# Designing a minibinder for serine O-acetyltransferase

The target is serine O-acetyltransferase from Alteromonadales.

Target sequence: MKKESSVIRLYRLANYFYRKDYKGIARVLTRVLRLLFSAEIPASCYLGCGVELKHGGLGIVLHDNLQVGENTVIYQNVTIGGREQHGTPKIGKGVYIGAGACILGNVIVGDGARIGASSVVLKDVVEGTTVVGNPARQVEK

Starting binder sequence: DEELPAALYELVEVLEEELKDDEDPEEAARKFQNVANKLGVEMVMEFFEEIVEAVDSEDPEDLEDLVEAAREAVRRLIEQA

Here is the predicted structure of the unmutated complex.
């Protein structure tokens, strides 16, 4: 049996029922998730295999239909959302998203990118690079 | 224990009520949370995991079929306990 955290297991149940068009059950499960874990993870999201929500997802807020690639790690208090009418972010595989970071708008975060804690990401992040700050900028080597 | 079967069937009742009446999601979630406090999160997840298994094998056609799948999930969980 795969050892995913309780918050991820509950999200996957909500997602399953959402995809089967049992939207009532999906909605209830998503509300239960919010009450139990203090996280907002819509059933419509696509969280890839091996995605980790650290600290039980505490304070994480994800946008509807968000796509997150396999093995991406998201720390507590991360917000990944829209920016008015600019669409939603797309998160690659193996990304590291530090605690309290905000990723907003029509942003592509490339595979293997690392987003520093408390950073505010408003532009695409090149794969394999590290960004920090508000607004987030690539770290110079 | 007799408290476990009662709490599991309470889950079915709350689920059925939500599905029939399109109840306010906050109220439905509160009812589920009350039952989860009695059962523990793991048992609630096992309940829904059993329903997933039933849906995968016998795709329910309407609400009554889904509620019956939920009742069967409870029966299986009680038998395993």
């Amino acid at each position: 049996m795969k050892k995913e955290s309780s918050v991820i297991r509950l999200y996957r149940l909500a997602n399953y029922f959402y995809r089967k068009d049992y939207k009532g059950i999906a909605r209830v499960l998503t509300r239960v998730l919010r009450l139990l874990f203090s996280a907002e993870i819509p059933a419509s999201c696509y969280l890839g295999c091996g995605v980790e929500l650290k600290h039980g997802g505490l304070g994480i807020v994800l946008h509807d239909n968000l796509q997150v690639g396999e093995n991406t790690v998201i720390y507590q208090n991360v917000t990944i959302g829209g920016r008015e009418q600019h669409g939603t972010p797309k998160i690659g595989k193996g990304v590291y998203i530090g605690a309290g970071a905000c990723i907003l708008g029509n942003v592509i975060v490339g595979d293997g990118a690392r987003i520093g804690a408390s950073s505010v990401v408003l532009k695409d992040v090149v794969e394999g690079t590290t960004v920090v700050g508000n607004p987030a900028r690539q770290v110079e080597k | 224990d007799e408290e476990l079967p009662a709490a599991l069937y309470e889950l079915v009742e709350v689920l059925e009520e939500e599905l029939k009446d399109d109840e306010d999601p906050e109220e439905a979630a509160r009812k589920f949370q009350n039952v989860a406090n009695k059962l523990g999160v793991e048992m609630v997840m096992e309940f829904f995991e059993e329903i997933v298994e039933a849906v995968d094998s016998e795709d329910p056609e309407d609400l009554e079929d889904l509620v019956e799948a939920a009742r069967e999930a409870v029966r299986r969980l009680i038998e395993q306990a």

Every structure and binding outcome here comes from computation, not from experiment.

## Binder helices 1 to 3 and the target's hydrophobic face

Should I prioritize the binder mutant E18L/Q33V when choosing what to make?

Prediction: No, deprioritize it; binding falls relative to the template, the best design so far. Binder E18 forms a salt bridge with target R27, which leucine cannot do, and binder Q33 rests against target L35. The mutant has no reliable modelled placement, so neither substitution can be singled out.

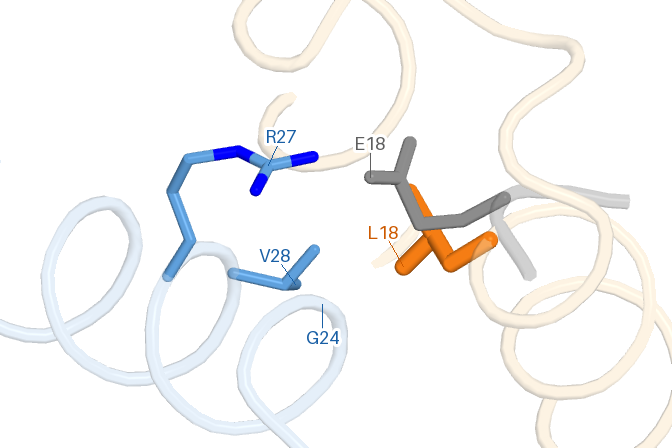
E18L near target R27 and V28, with the old side chain gray, the new one orange and target residues blue. The close-ups each come from a single predicted structure, whose polar contacts are dashed; only those that persist from model to model count as bonds in the text.

A29V/E49I: keep or toss, binding-wise?

Prediction: Toss; binding worsens. The binder docks differently. Valine at 29 keeps alanine's contact with target R31 and adds R27 and V28. Isoleucine at 49, however, has no stable partner, whereas glutamate paired with target R9 and touched L13. A gain at one position need not improve the whole interface.

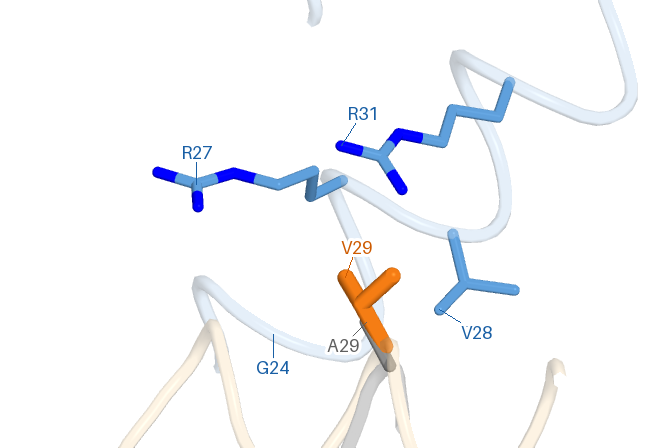
A29V near target R27, V28 and R31, with the old binder laid onto the new pose.

Is binding enhanced in the M45R/V52I mutant?

Prediction: No, greatly diminished. Binder M45 lies against target S6, R9 and L13, and binder V52 against target Y16 and F17. The mutant finds no dependable pose. Arginine would put a positive charge beside target R9, a plausible problem, though the bulkier isoleucine may contribute.

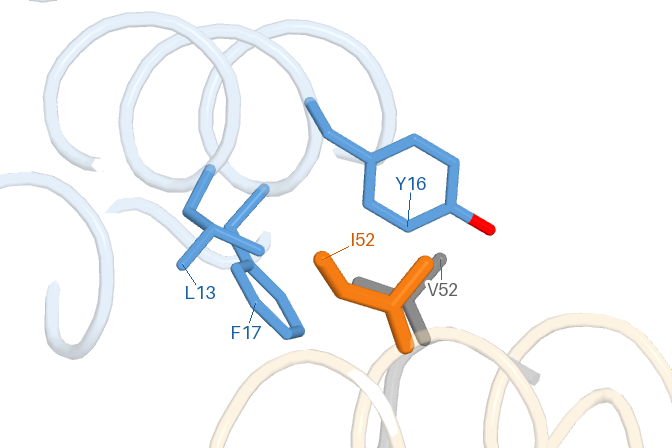
V52I near target L13, Y16 and F17, with the mutant laid onto the template's pose.

What does F32E/V52A do to binding?

Prediction: It weakens binding sharply. Binder F32 covers target V28 and V32, a nonpolar surface with little to offer glutamate. Alanine at 52 has less bulk to set against target Y16 and F17. Both substitutions remove hydrophobic surface, which may be why the model cannot settle on a complex.

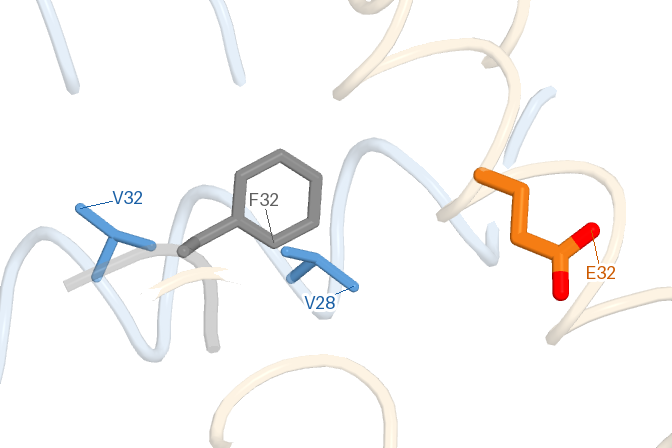
F32E near target V28 and V32, with the mutant laid onto the template's pose.

Does F32D/M45L/L66P deserve priority?

Prediction: No; binding falls steeply. Aspartate again replaces the binder's ring over target V28 and V32. Proline could disrupt helix 4, where binder L66 meets target Y22 and I25. Leucine at 45 is chemically mild, but with three substitutions and no trustworthy pose, its own effect is hidden.

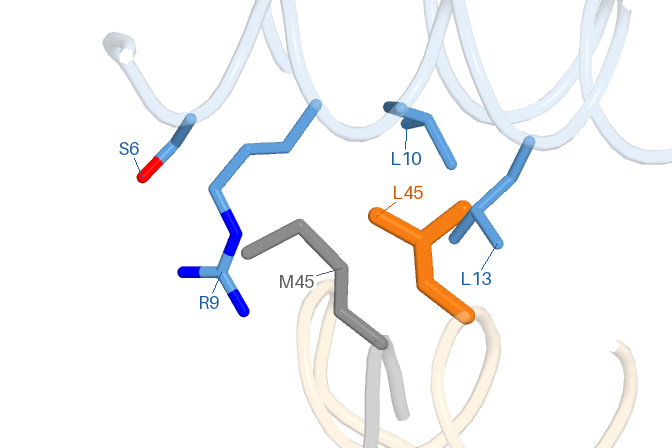
M45L near target S6, R9, L10 and L13, with the mutant laid onto the template's pose.

## Along helix 3, from target R9 to Y16

Keep or toss E42T/L66Y?

Prediction: Toss; binding worsens. Threonine at 42 gives up the salt bridge to target R9 and finds no lasting replacement. Tyrosine at 66 only grazes target Y16, K20 and Y22, where leucine sat against Y22 and I25. The binder shifts, its M45 leaving target R9 and L13 and its I51 leaving target F17.

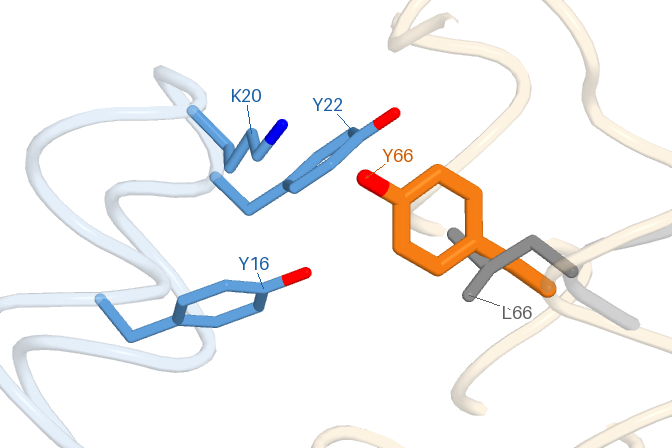
L66Y near target Y16, K20 and Y22, with the old binder laid onto the new pose.

Does M45L/D56M enhance binding?

Prediction: No, it diminishes binding. Binder D56 accepts a hydrogen bond from target Y16, a job methionine does poorly. Leucine keeps position 45 hydrophobic. The lost polar contact is a reasonable suspect, but the mutant's placement is too uncertain to confirm it.

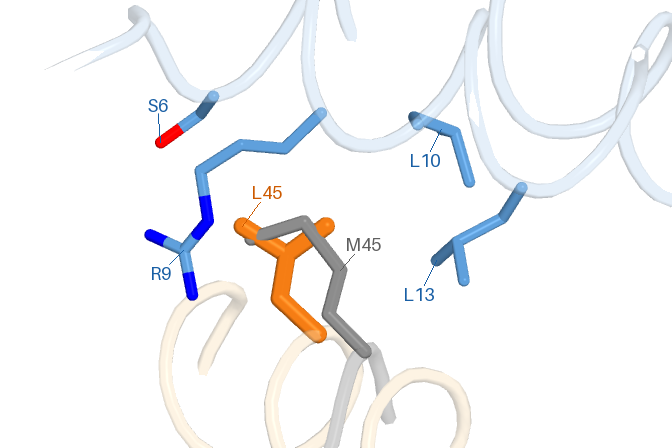
M45L near target S6, R9, L10 and L13.

How does M45Q/D56V affect binding?

Prediction: It weakens binding greatly. Glutamine brings a polar amide to where binder M45 touches target L13, and valine cannot hydrogen-bond to target Y16. Each position loses its original chemistry, and no convincing complex emerges to show which matters more.

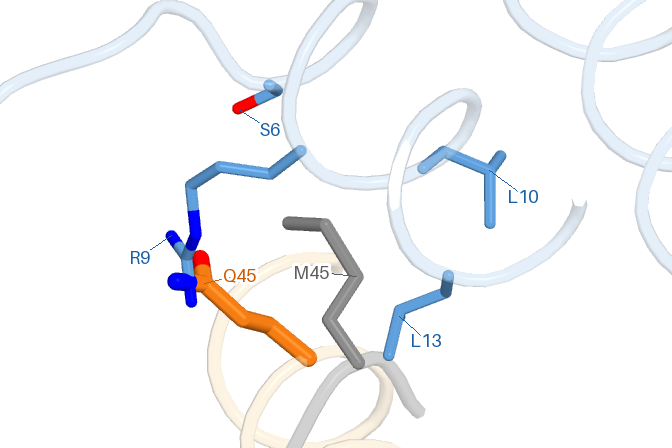
M45Q near target S6, R9, L10 and L13, with the mutant laid onto the template's pose.

Should I put E42W/E49W high on the list to make?

Prediction: No, move it down; binding falls. Both binder glutamates form salt bridges with target R9. Tryptophan can stack against arginine, but the model finds no firm arrangement for this mutant. Removing both charges and adding two large rings probably suits this spot poorly.

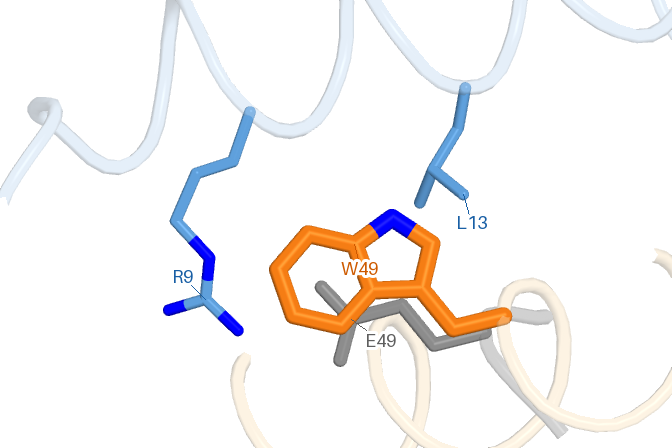
E49W near target R9 and L13, with the mutant laid onto the template's pose.

## Around target Y16, Y22 and I25

L19M/E49Q: keep or toss?

Prediction: Either; binding is about the same. Methionine at 19 retains leucine's contact with target I25 and also reaches Y22. Glutamine at 49 loses the bridge to target R9 and only brushes L13. That bridge may be dispensable while binder E42 remains, or the two substitutions may offset each other. The template stays as it is.

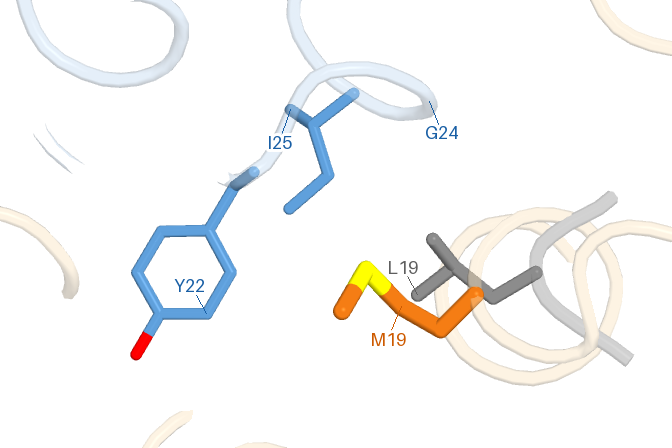
L19M near target Y22, G24 and I25.

Is binding enhanced by E42L/D56E/L66F?

Prediction: No, heavily diminished. Leucine at 42 removes a salt bridge to target R9, and phenylalanine needs more room than binder L66 beside target Y22 and I25. Glutamate at 56 preserves the charge near target Y16. Without a credible pose, the three effects cannot be separated.

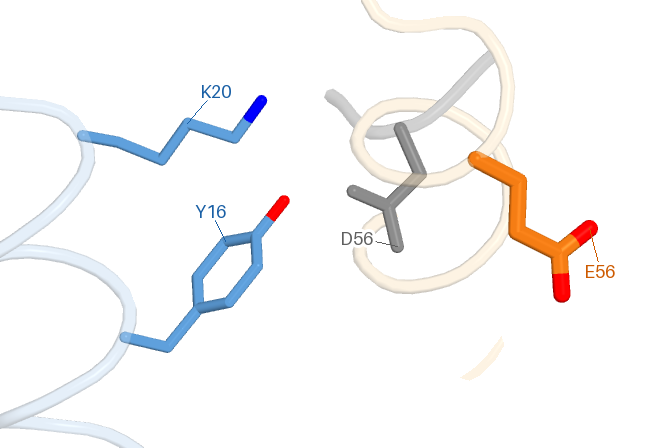
D56E near target Y16 and K20, with the mutant laid onto the template's pose.

What does L15M/V55T do to binding?

Prediction: It weakens binding. Methionine at 15 meets target I25 just as leucine does. Threonine at 55 hydrogen-bonds to target Y16, where valine only skimmed Y16 and Y22. Meanwhile, binder F48 loses touch with target I25. These contacts do not clearly explain the decline.

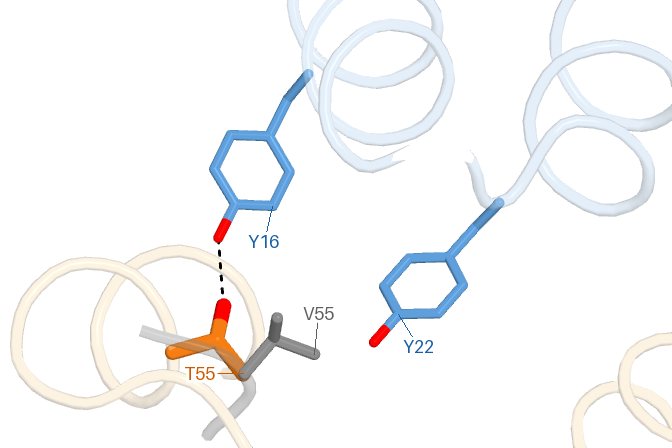
V55T near target Y16 and Y22.

Should I prioritize M45L/D56E?

Prediction: Yes, prioritize it; binding rises greatly. Leucine at 45 stays against target S6 and R9 and trades L13 for L10. The longer glutamate at 56 keeps the hydrogen bond to target Y16 and reaches K20 for a salt bridge. Binder A28, A29 and A36 gain contacts with target V28, V32 and L36, respectively, although binder F48 leaves target I25.

This mutant differs from M45L/D56M only at 56, so glutamate is favored over methionine there. Leucine's share of the gain is unknown. Both substitutions enter the template.

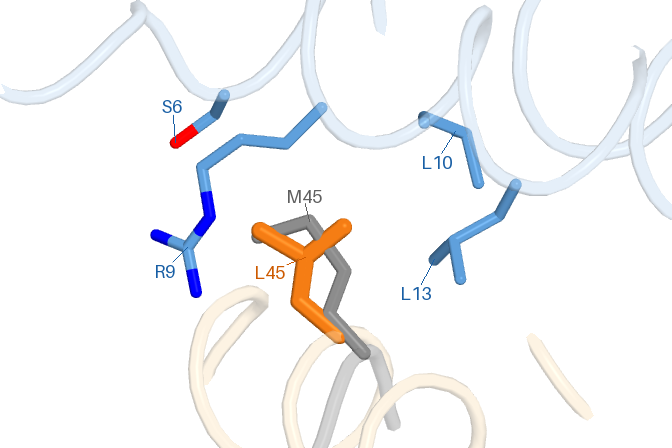
M45L near target S6, R9, L10 and L13.

## The edges of the interface, near target L36 and Y22

V41L/V55H: keep or toss, for binding?

Prediction: Toss; binding worsens badly. Leucine at 41 touches target F37 instead of L36. Histidine at 55 hydrogen-bonds to target Y16 and Y22, where valine simply leaned on Y16. Binder P60 and L66 gain contacts, but binder F32, A36 and I51 lose theirs with target V32, L36 and F17, respectively. Loosening of this hydrophobic stretch may outweigh the new bonds.

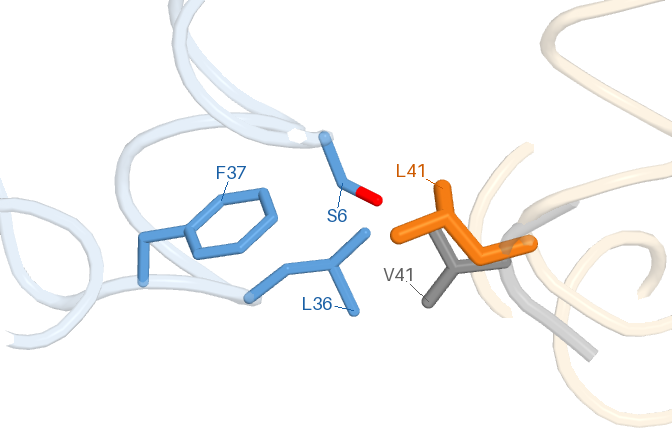
V41L near target S6, L36 and F37.

Is binding enhanced in the Q33V/P60I mutant?

Prediction: Yes, enhanced. Glutamine at 33 lay against target L35, while valine nestles among V32, L35 and L36, a nonpolar cluster that suits it. Position 60 hardly meets target Y22 as either proline or isoleucine. The contacts therefore point to valine, even though it earlier lost ground alongside E18L. Both substitutions are carried forward.

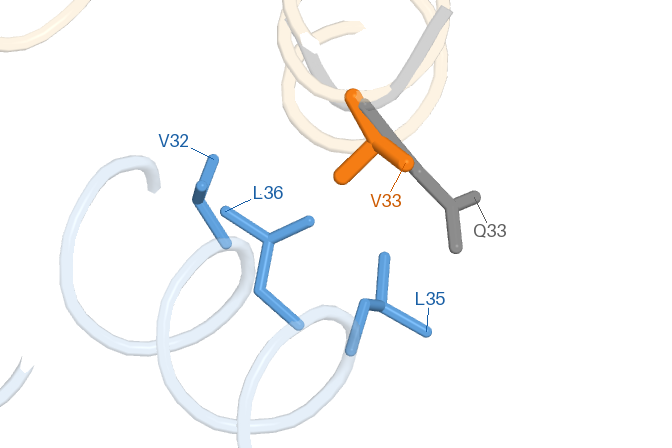
Q33V near target V32, L35 and L36.

What does V33Q/V41L do to binding?

Prediction: It weakens binding markedly. Restored glutamine at 33 makes only glancing contact with target L35 and L36, and none with V32. Leucine at 41 keeps target L36 and adds F37. Both mutants containing V41L fare much worse, suggesting that leucine is too large here, although neither tests it alone.

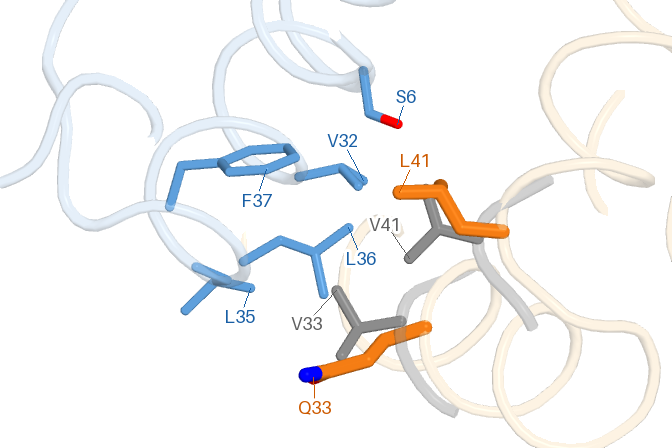
V33Q and V41L near target V32, L35, L36 and F37.

Is P25D/L66N one to prioritize?

Prediction: No, deprioritize it; binding falls. Aspartate at 25 forms a salt bridge with target R27, which proline scarcely reached. Asparagine at 66 stays against target Y22 and adds a hydrogen bond. Binder L63 gains target Y22, while binder V55 loses target Y16. The contacts leave the decline unexplained, though replacing proline and leucine might unsettle the binder's own helices.

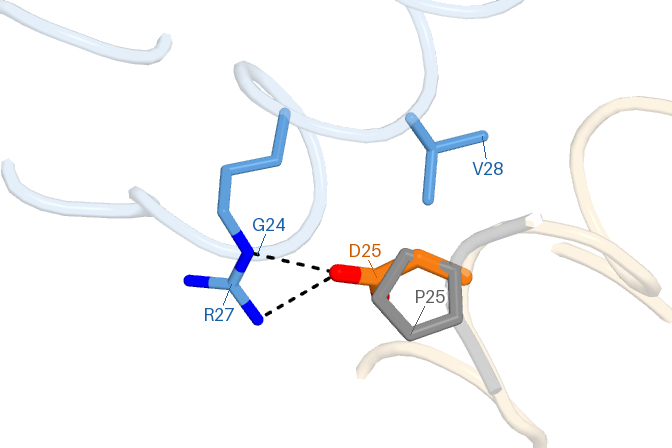
P25D near target G24, R27 and V28.

E18S/A28S/V55H: keep or toss?

Prediction: Keep; binding improves. Serine at 18 touches target G24 and V28 more lightly than glutamate, and serine at 28 retains alanine's contact with target V28. Histidine at 55 goes beyond valine's contact with target Y16, hydrogen-bonding to Y16 and Y22 and lying against K20. Binder L63 also gains target Y22, while binder E56 gives up its hydrogen bond and salt bridge.

Histidine seems to take over that polar role, which hints that its earlier setback owed more to V41L. The serines may contribute too, and all three substitutions are kept.

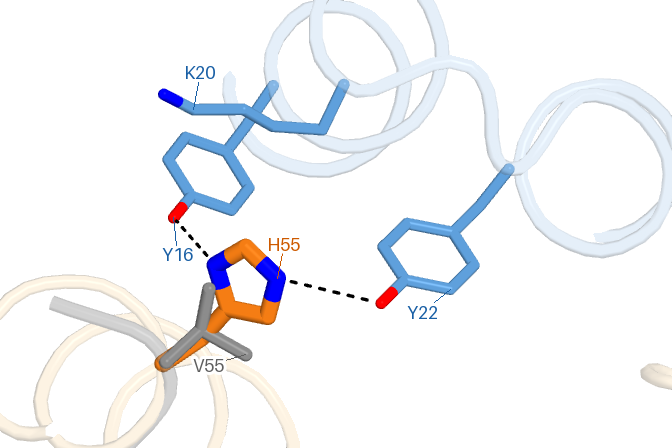
V55H near target Y16, K20 and Y22.

## What the target wants from a binder

The best design overall carries E18S, A28S, Q33V, M45L, V55H, D56E and P60I. It has a confidently modelled interface and is predicted to bind far better than the starting binder.

Final binder sequence: DEELPAALYELVEVLEESLKDDEDPEESARKFVNVANKLGVEMVLEFFEEIVEAHESEDIEDLEDLVEAAREAVRRLIEQA

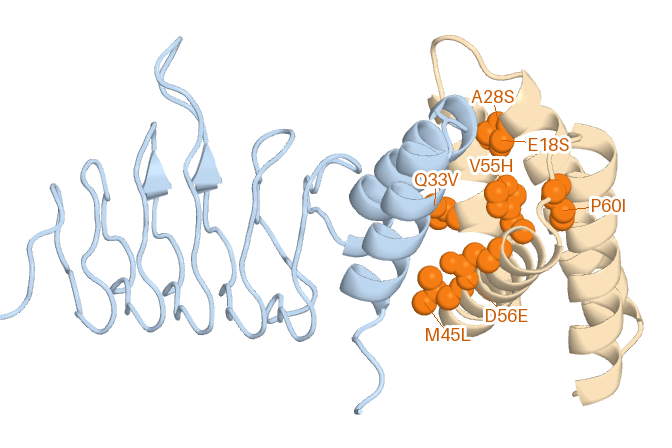
The final complex, with the target pale blue, the binder pale orange and side chains that differ from the start as orange spheres.

The predictions favor a hydrophobic center. Binder F32 and V33 cover target V28, V32, L35 and L36, with a compact V41 beside them. Binder L45 meets target L10, binder F48 and V52 cover target L13, Y16, F17 and L29, and binder L15 and L19 meet target I25.

At the edges, they favor polar side chains matched to their partners. Binder E42 pairs with target K3 and R9, backed by the apparently more replaceable E49. Binder H55 hydrogen-bonds to target Y16 and Y22, with glutamate beside it at 56, while binder L63 and L66 rest against target Y22.

They argue against acids at binder position 32, arginine or glutamine at 45, leucine at 41, nonpolar residues at 56, and replacing E42 or L66, though these warnings come from combined substitutions. An added hydrogen bond or salt bridge is no guarantee: the predictions favor designs that also keep the hydrophobic center in place.